Sequence changes in a minibinder against a DUF4102 protein

The target was a DUF4102 domain-containing protein from Gammaproteobacteria. Its site combined helices, a strand and loops, with hydrophobic side chains bordered by charged ones.

Target sequence: MPLTDTAVRQAKPEDKGYSLSDSAGLSLFVATNGTKAWHFRFKWQEQQPRISLGIYPDISLKDARTRRNQARTITFPDASDPVAEQVQLWD

Starting binder, 84 residues: QNLSSAEASLADLVRSIVLSIAAVAEGDGEPDVARRLREAADADRYDEARELILRYVRDNPNSPRLRRVVRRMYRRIGRFARAQ

Predicted complex (target, then binder):
Amino acid sequence: MPLTDTAVRQAKPEDKGYSLSDSAGLSLFVATNGTKAWHFRFKWQEQQPRISLGIYPDISLKDARTRRNQARTITFPDASDPVAEQVQLWD
Amino acid sequence: QNLSSAEASLADLVRSIVLSIAAVAEGDGEPDVARRLREAADADRYDEARELILRYVRDNPNSPRLRRVVRRMYRRIGRFARAQ
């Protein structure tokens, strides 16, 4: 399920860092010290790199989703996209 | 936005790449595609920019300039992610 502002605000630190998934590669990482960092994961050359999109609350859920959409512009193709097969052939 | 290097921030990297693809479209004789990409980048409409790029790449399998800029895009994204 996608995140809500309430879920983001109310997430509590735990004994180990953990992530809450939103959608389309966006997640909130909650560190043991309570820092809440936005991460975006995408597929790239058989790896899954991670980009940091900023720290909550300086970067809101809405802002994080905007930055996720920015990153998605240039991290295509995904597996379902015909561009993925075409770019493979260009290799 | 007050950064001096386009590669220093995600927004600057994305804008730079979208504008590079727009320039390729202009050179390929697709000025409407180029215009729409520039407008989408200027208006921060990245979902629209993404759809335009995907369609343009799919419809132009034989553009050597488009191939080059897309391959460069992958390298730049990888470097940006590793610098995080």
């Amino acid at each position: 399920m996608p995140l809500t502002d309430t879920a983001v605000r109310q997430a509590k630190p735990e004994d180990k860092g953990y992530s809450l998934s939103d959608s389309a590669g966006l997640s909130l990482f909650v560190a043991t010290n309570g820092t809440k960092a936005w991460h975006f994961r995408f597929k790239w050359q058989e790896q899954q790199p991670r980009i940091s999109l900023g720290i909550y609350p300086d970067i809101s859920l809405k802002d994080a989703r905007t930055r996720r959409n920015q990153a998605r512009t240039i991290t295509f193709p995904d597996a379902s996209d015909p561009v993925a097969e075409q770019v493979q052939l260009w290799d | 936005q007050n950064l001096s290097s386009a590669e220093a921030s995600l927004a600057d990297l994305v804008r730079s790449i979208v504008l590079s693809i727009a320039a390729v479209a202009e050179g390929d004789g697709e000025p409407d595609v180029a215009r729409r990409l520039r407008e989408a980048a200027d208006a921060d409409r990245y979902d629209e920019a993404r759809e335009l790029i995907l369609r343009y790449v799919r419809d132009n399998p034989n553009s050597p300039r488009l191939r080059r800029v897309v391959r460069r895009m992958y390298r730049r994204i990888g470097r940006f992610a590793r610098a995080q």

Initially, binder helix 1 lay against target Gln70 to Ile74, helix 3 crossed target Thr73 and Phe76, and helix 4 reached from target Trp90 to Ile51. All structures and binding effects were computed, and none was measured. Each round modified the baseline, meaning the best design so far.

1. Leu10Phe replaced a helix 1 leucine that rested on target Ala71. According to the prediction, the variant bound worse than the baseline, and it was dropped. No reliable pose emerged, so contacts could not explain the loss.

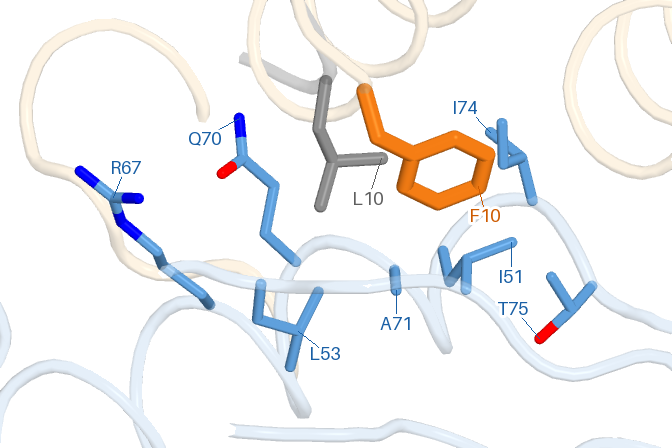
Leu10Phe, with the old side chain gray, the new one orange, and target residues including Ala71 and Ile74 blue. Dashes in these pictures mark polar contacts in a single prediction; some don't hold up in repeat predictions, and the text doesn't count them.

2. Ile77Val and Ala81Ile altered helix 4, where Ile77 touched target Phe42 and Ile74, and Ala81 only grazed target Pro49 to Ile51. The variant was predicted to bind better and became the baseline. Val77 met target Trp44 and Ile74, while Ile81 reached target Phe42, Trp44 and Pro49. The pair probably covered this hydrophobic patch more fully.

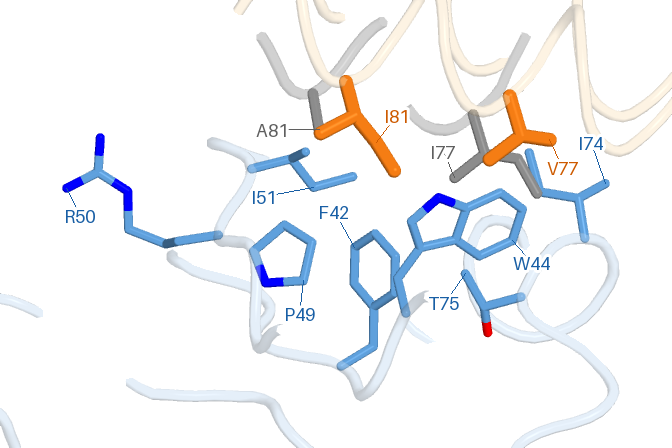
Ile77Val and Ala81Ile beside target Phe42, Trp44, Pro49 and Ile74.

3. Glu7Ile came with Tyr46Phe. Loop residue Glu7 touched target Leu53, hydrogen-bonded to the Gly54 backbone and paired with target Arg67; Tyr46, in helix 3, contacted target Asn69, Gln70 and Thr73. Taken together, the changes were expected to loosen binding and were discarded. Ile7 retained only target Leu53, and Phe46 lay against target Thr73 and Ile74. Lost polar bonds may have been responsible.

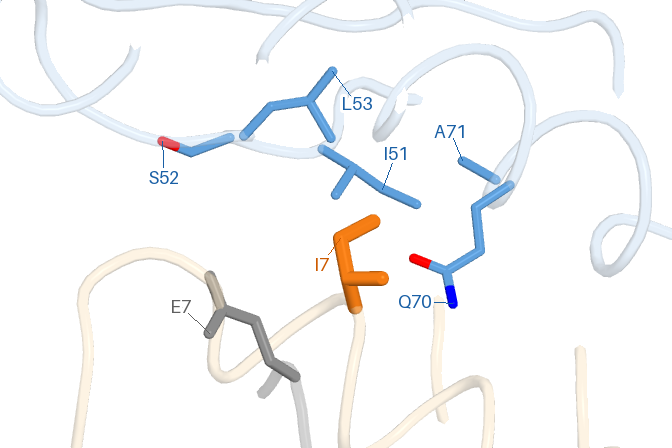
Glu7Ile near target Ile51 and Leu53, with the old binder overlaid on the new pose.

4. Arg50Gln accompanied Pro61Thr. Binder Arg50, in helix 3, contacted target Arg72 and Thr73 and formed a salt bridge with Asp81; loop residue Pro61 met target Gln86 and Trp90. Predicted affinity went down, and the baseline stood. Gln50 lost the salt bridge and Thr61 lost a backbone hydrogen bond to target Trp90, perhaps outweighing any relief of repulsion from target Arg72.

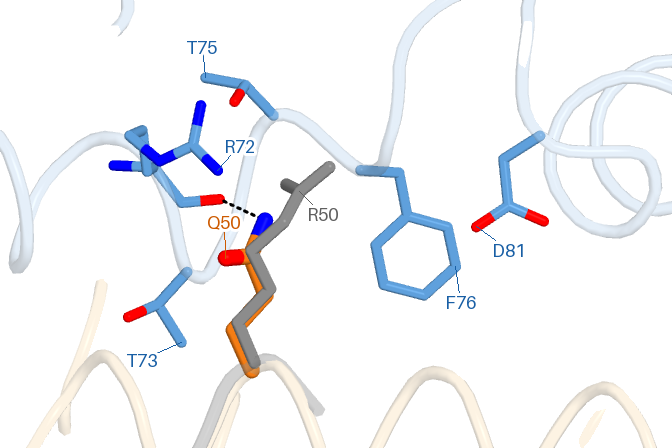
Arg50Gln with target Arg72, Thr73 and Asp81.

5. Tyr74Met replaced a helix 4 tyrosine that touched target Trp44, Pro77 and Val87 and hydrogen-bonded to the Phe76 backbone. The prediction had this variant binding better than the baseline, and it was kept. Met74 preserved the packing without the hydrogen bond, and binder Leu54 and Val70 gained target Val83 and Val87, respectively. A flexible side chain may have let the helices settle closer.

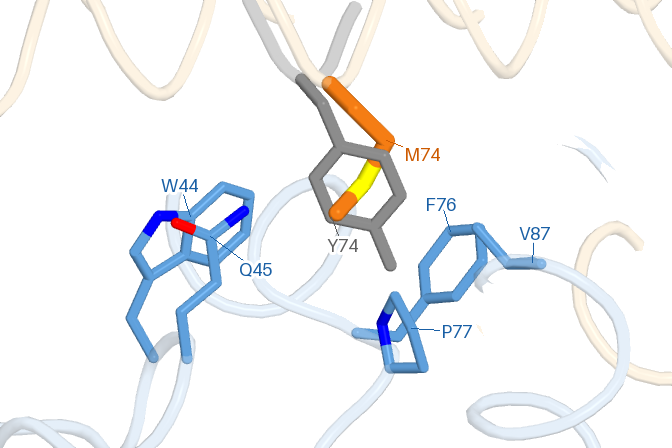
Tyr74Met among target Trp44, Phe76, Pro77 and Val87.

6. Leu3Tyr, Glu7Ser and Val77Gln were combined. Binder Leu3 brushed target Arg67, Glu7 formed a salt bridge with it, and Val77 touched target Trp44 and Ile74. The variant bound far worse in the prediction and was rejected. Tyr3 reached target Ile55, Ser7 hydrogen-bonded to target Arg67, and Gln77 bonded to the target Ile74 backbone but left Trp44. Losing the charge pair and placing an amide in a hydrophobic patch were both plausible costs.

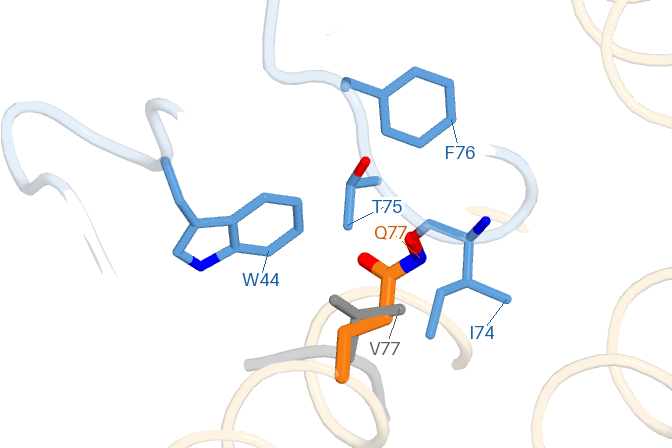
Val77Gln beside target Trp44 and Ile74.

7. Val14Thr altered a helix 1 residue lying against target Gln70, Thr73 and Ile74. Taken alone, the change was expected to tighten binding, and it entered the baseline. Thr14 kept those contacts and added a hydrogen bond to the target Gln70 backbone. Threonine resembles valine in shape, so it probably gained the bond with little disturbance to local packing.

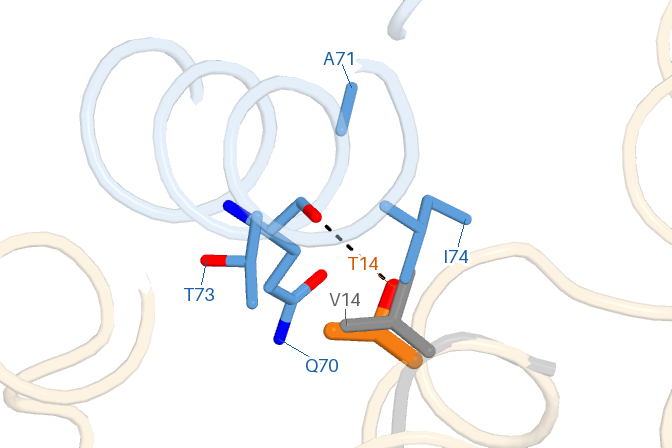
Val14Thr with target Gln70, Thr73 and Ile74.

8. Leu54Lys replaced a helix 3 leucine touching target Phe76 and Val83. Predicted affinity stayed about the same, and the baseline was retained. The binder adopted a different pose, in which Lys54 touched only target Phe76. Its charge found no partner, which may explain the lack of gain.

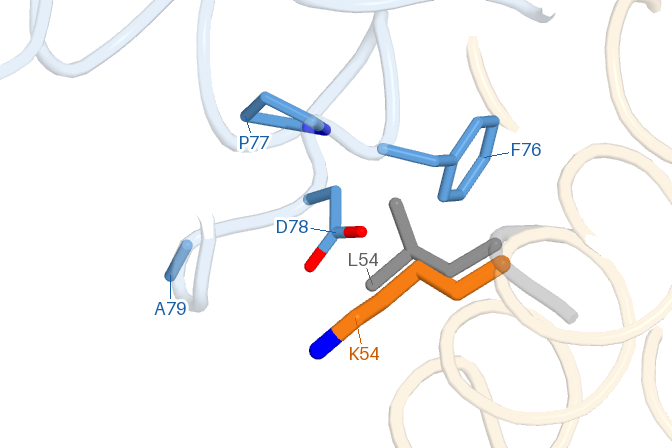
Leu54Lys near target Phe76 and Asp78, with the old binder overlaid on the new pose.

9. Leu54Lys was paired with Gly78Met. Binder Leu54 touched target Phe76 and Val83, while Gly78, in helix 4, scarcely reached target Trp44. According to the prediction, the variant bound better, and both changes were carried forward. Lys54 kept leucine's contacts and formed a salt bridge with target Asp81; Met78 covered target Phe42, Trp44 and Pro49. Since Leu54Lys alone had been neutral, methionine apparently made the difference, through its own packing or by supporting a pose that suited the lysine.

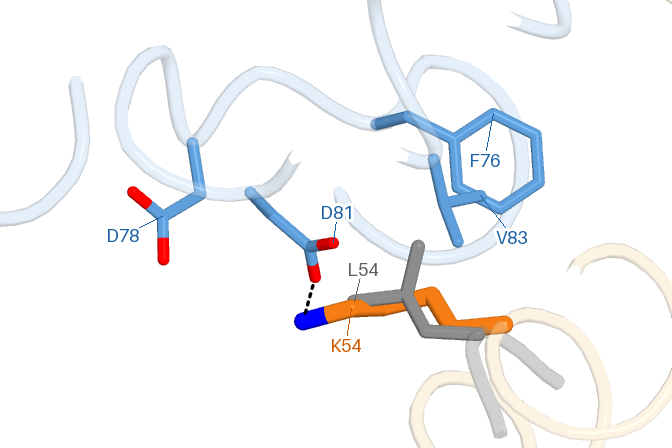
Leu54Lys with target Phe76, Asp81 and Val83.

10. Lys54Leu and Val77Met changed the binder's partner for target Asp81 and a valine resting on target Ile74. The variant was modelled to bind far worse and was discarded. Leu54 touched target Phe76, Pro77 and Val83 without a salt bridge, and Met77 moved to target Phe42 and Thr75. The missing charge and displaced helix 4 packing could each have contributed.

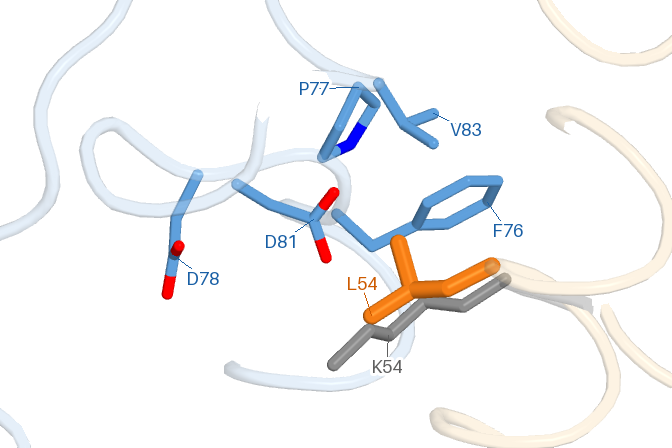
Lys54Leu beside target Phe76, Pro77, Asp81 and Val83.

11. Tyr46Gln replaced a tyrosine that touched target Gln70 and bonded through its backbone to target Thr73. On its own, the change was expected to weaken binding greatly, and it was dropped. Gln46 added contact with target Asn69 and another hydrogen bond to Thr73, but binder Arg71 lost target Trp90 and Met78 lost target Pro49. Tyrosine may have helped seat the whole binder.

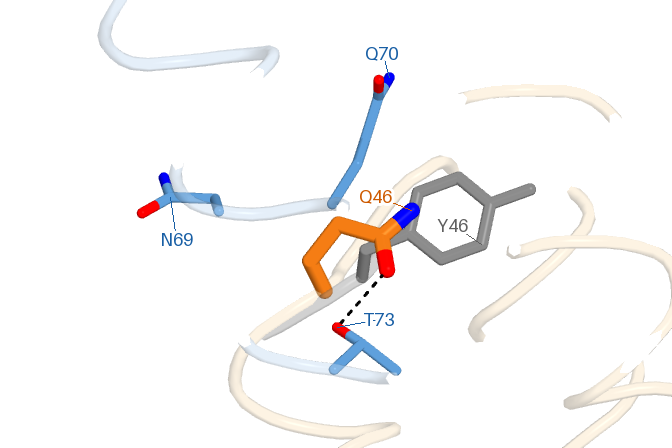
Tyr46Gln with target Asn69, Gln70 and Thr73.

12. Val57Tyr and Leu66Trp enlarged residues in helices 3 and 4. Both had touched target Trp90, and Val57 also met target Val83 and Gln86. Predicted affinity fell, and neither change was kept. Both rings contacted target Phe76 instead of Trp90, and Tyr57 hydrogen-bonded to target Asp81, which lost its salt bridge with binder Lys54. The added bulk seemingly displaced useful contacts.

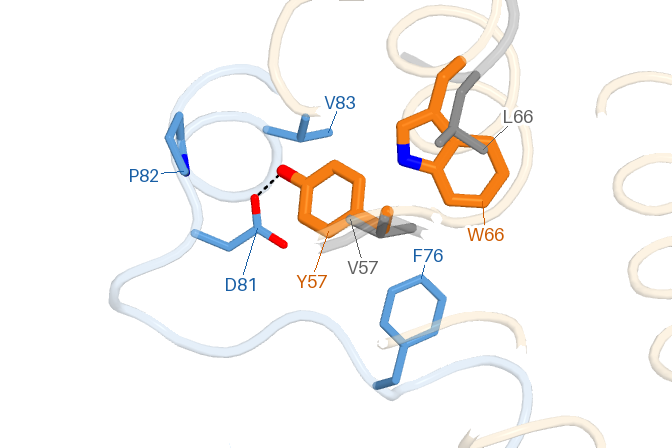
Val57Tyr and Leu66Trp near target Phe76, Asp81 and Val83, with the old binder overlaid on the new pose.

13. Ala49Gly, Val57Ile and Arg67Leu were made together. Binder Ala49, in helix 3, grazed target Thr73; Val57 met target Val83, Gln86 and Trp90; binder Arg67, in helix 4, also touched Trp90. The prediction put binding far below the baseline, which stood. Gly49 made no lasting contact, and Leu67 retained target Trp90, but binder Ile57 and Leu66 lost it. Thinner packing there and glycine's tendency to destabilize helices were possible causes.

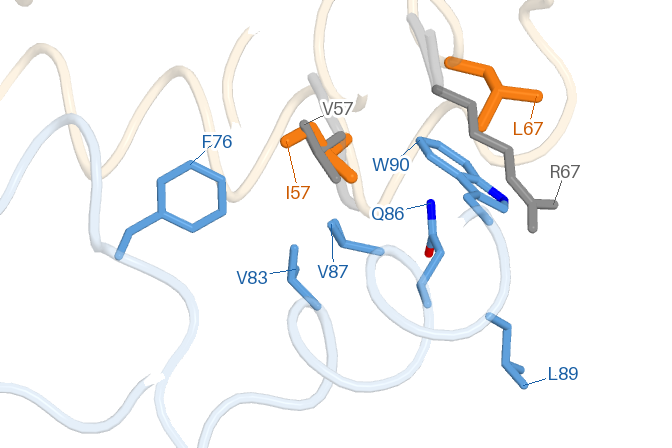
Val57Ile and Arg67Leu with target Phe76, Val83, Gln86 and Trp90.

14. Leu10Phe was combined with Arg50Ile. Binder Leu10 now touched target Arg67, Gln70 and Ala71, and binder Arg50 touched target Arg72 and Thr73. The variant was computed to bind far worse and was rejected. Phe10 met target Ile51, Ala71 and Ile74, Ile50 kept arginine's packing, and binder Ile81 lost target Ile51. The ring may have crowded helix 4, though the two effects were not separated.

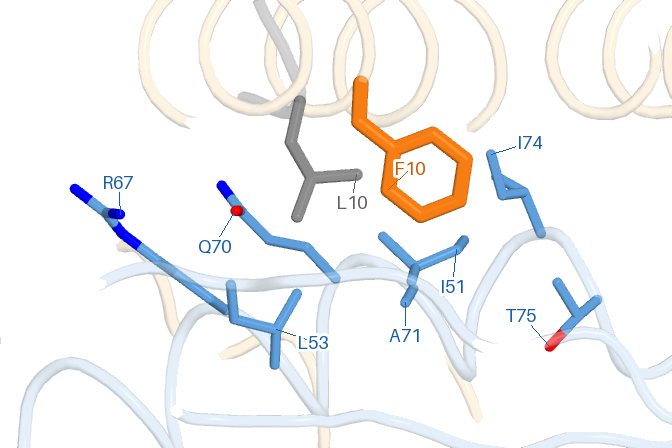
Leu10Phe among target Ile51, Ala71 and Ile74.

15. Ala49Leu and Met73Trp enlarged an alanine just reaching target Thr73 and a helix 4 methionine lying on target Ile74 and Phe76. Together they were expected to loosen binding, and both were set aside. Leu49 packed against target Thr73, and Trp73 added a hydrogen bond to the target Ile74 backbone. However, binder Met78, Ile81 and Gln84 each lost a contact, suggesting that extra bulk shifted the end of the chain.

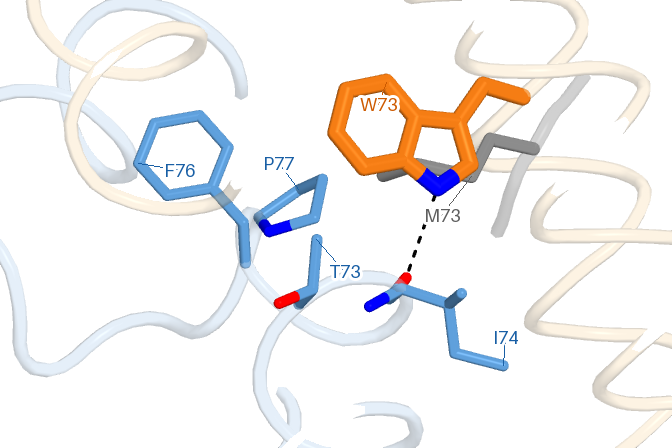
Met73Trp beside target Ile74 and Phe76.

16. Ile53Tyr and Arg67Trp replaced a helix 3 residue touching target Phe76 and a helix 4 residue touching target Trp90. Predicted affinity went down sharply, and the baseline was kept. The complex could not be modelled reliably, leaving the cause unresolved.

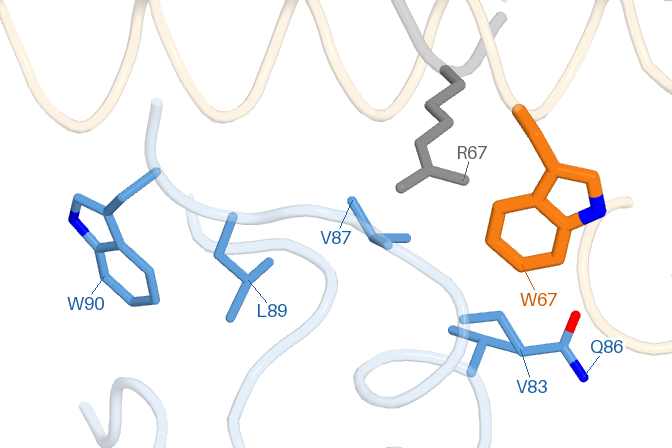
Arg67Trp near target Gln86, Val87 and Trp90.

17. Gly27Ala, Glu39Ala and Arg55Gly changed helices 1, 2 and 3 at positions without persistent target contacts. According to the prediction, the variant bound better, and it became the baseline. The new residues also stayed clear of the target, so contacts offered no explanation; an effect on the binder's own fold was possible.

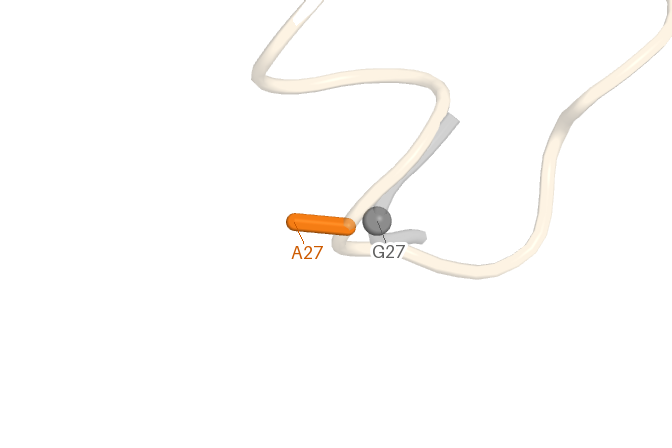
Gly27Ala, with no target residue near enough to draw.

18. Leu13Ala shortened a helix 1 side chain resting on target Ile74. The variant was predicted to bind far worse and was discarded. Ala13 no longer held the target, and binder Met78 lost target Phe42 and Pro49. Removing leucine probably left a gap in the hydrophobic center of the interface.

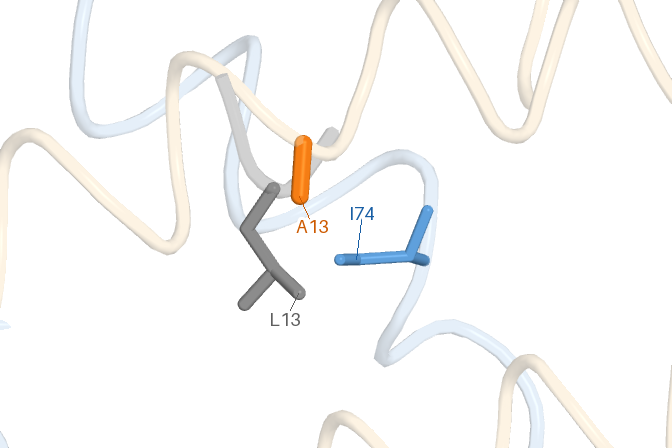
Leu13Ala beside target Ile74.

The best design came from round 17 and was predicted to bind far better than the start. It carried Val14Thr, Gly27Ala, Glu39Ala, Leu54Lys, Arg55Gly, Tyr74Met, Ile77Val, Gly78Met and Ala81Ile.

Final sequence: QNLSSAEASLADLTRSIVLSIAAVAEADGEPDVARRLRAAADADRYDEARELIKGYVRDNPNSPRLRRVVRRMMRRVMRFIRAQ

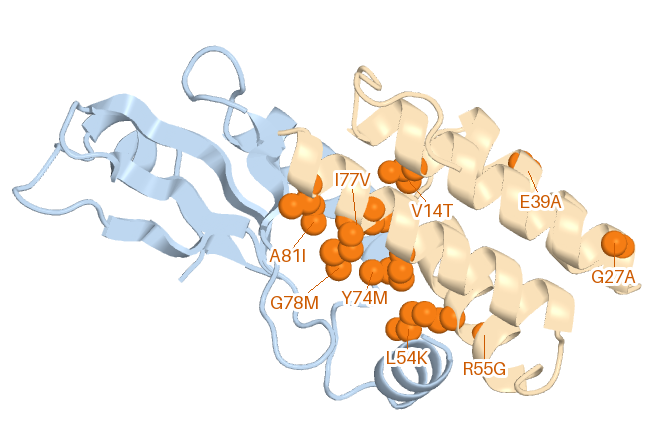
The final complex, with the target pale blue, the binder pale orange and side chains differing from the start as orange spheres.

Overall, the predictions favored aliphatic side chains over the target's hydrophobic patches. Binder Leu13, Ile17, Met73 and Val77 surrounded target Ile74, and binder Ile53 met target Phe76. Binder Met74, Met78 and Ile81 covered the patch around target Phe42 and Trp44, while binder Val57, Leu66 and Val70, joined by Arg67 and Arg71, enclosed target Trp90. Polar groups were favored where they preserved packing, as with binder Thr14 at the target Gln70 backbone and, alongside Met78, binder Lys54 at target Asp81.

The predictions also favored retaining binder Tyr46 and, less certainly, Glu7 and Arg50. They disfavored shortening binder Leu13 or putting phenylalanine at position 10. On the evidence of combined changes only, they also argued against glutamine or methionine at binder position 77 and large aromatic rings at 53, 57, 66, 67 and 73.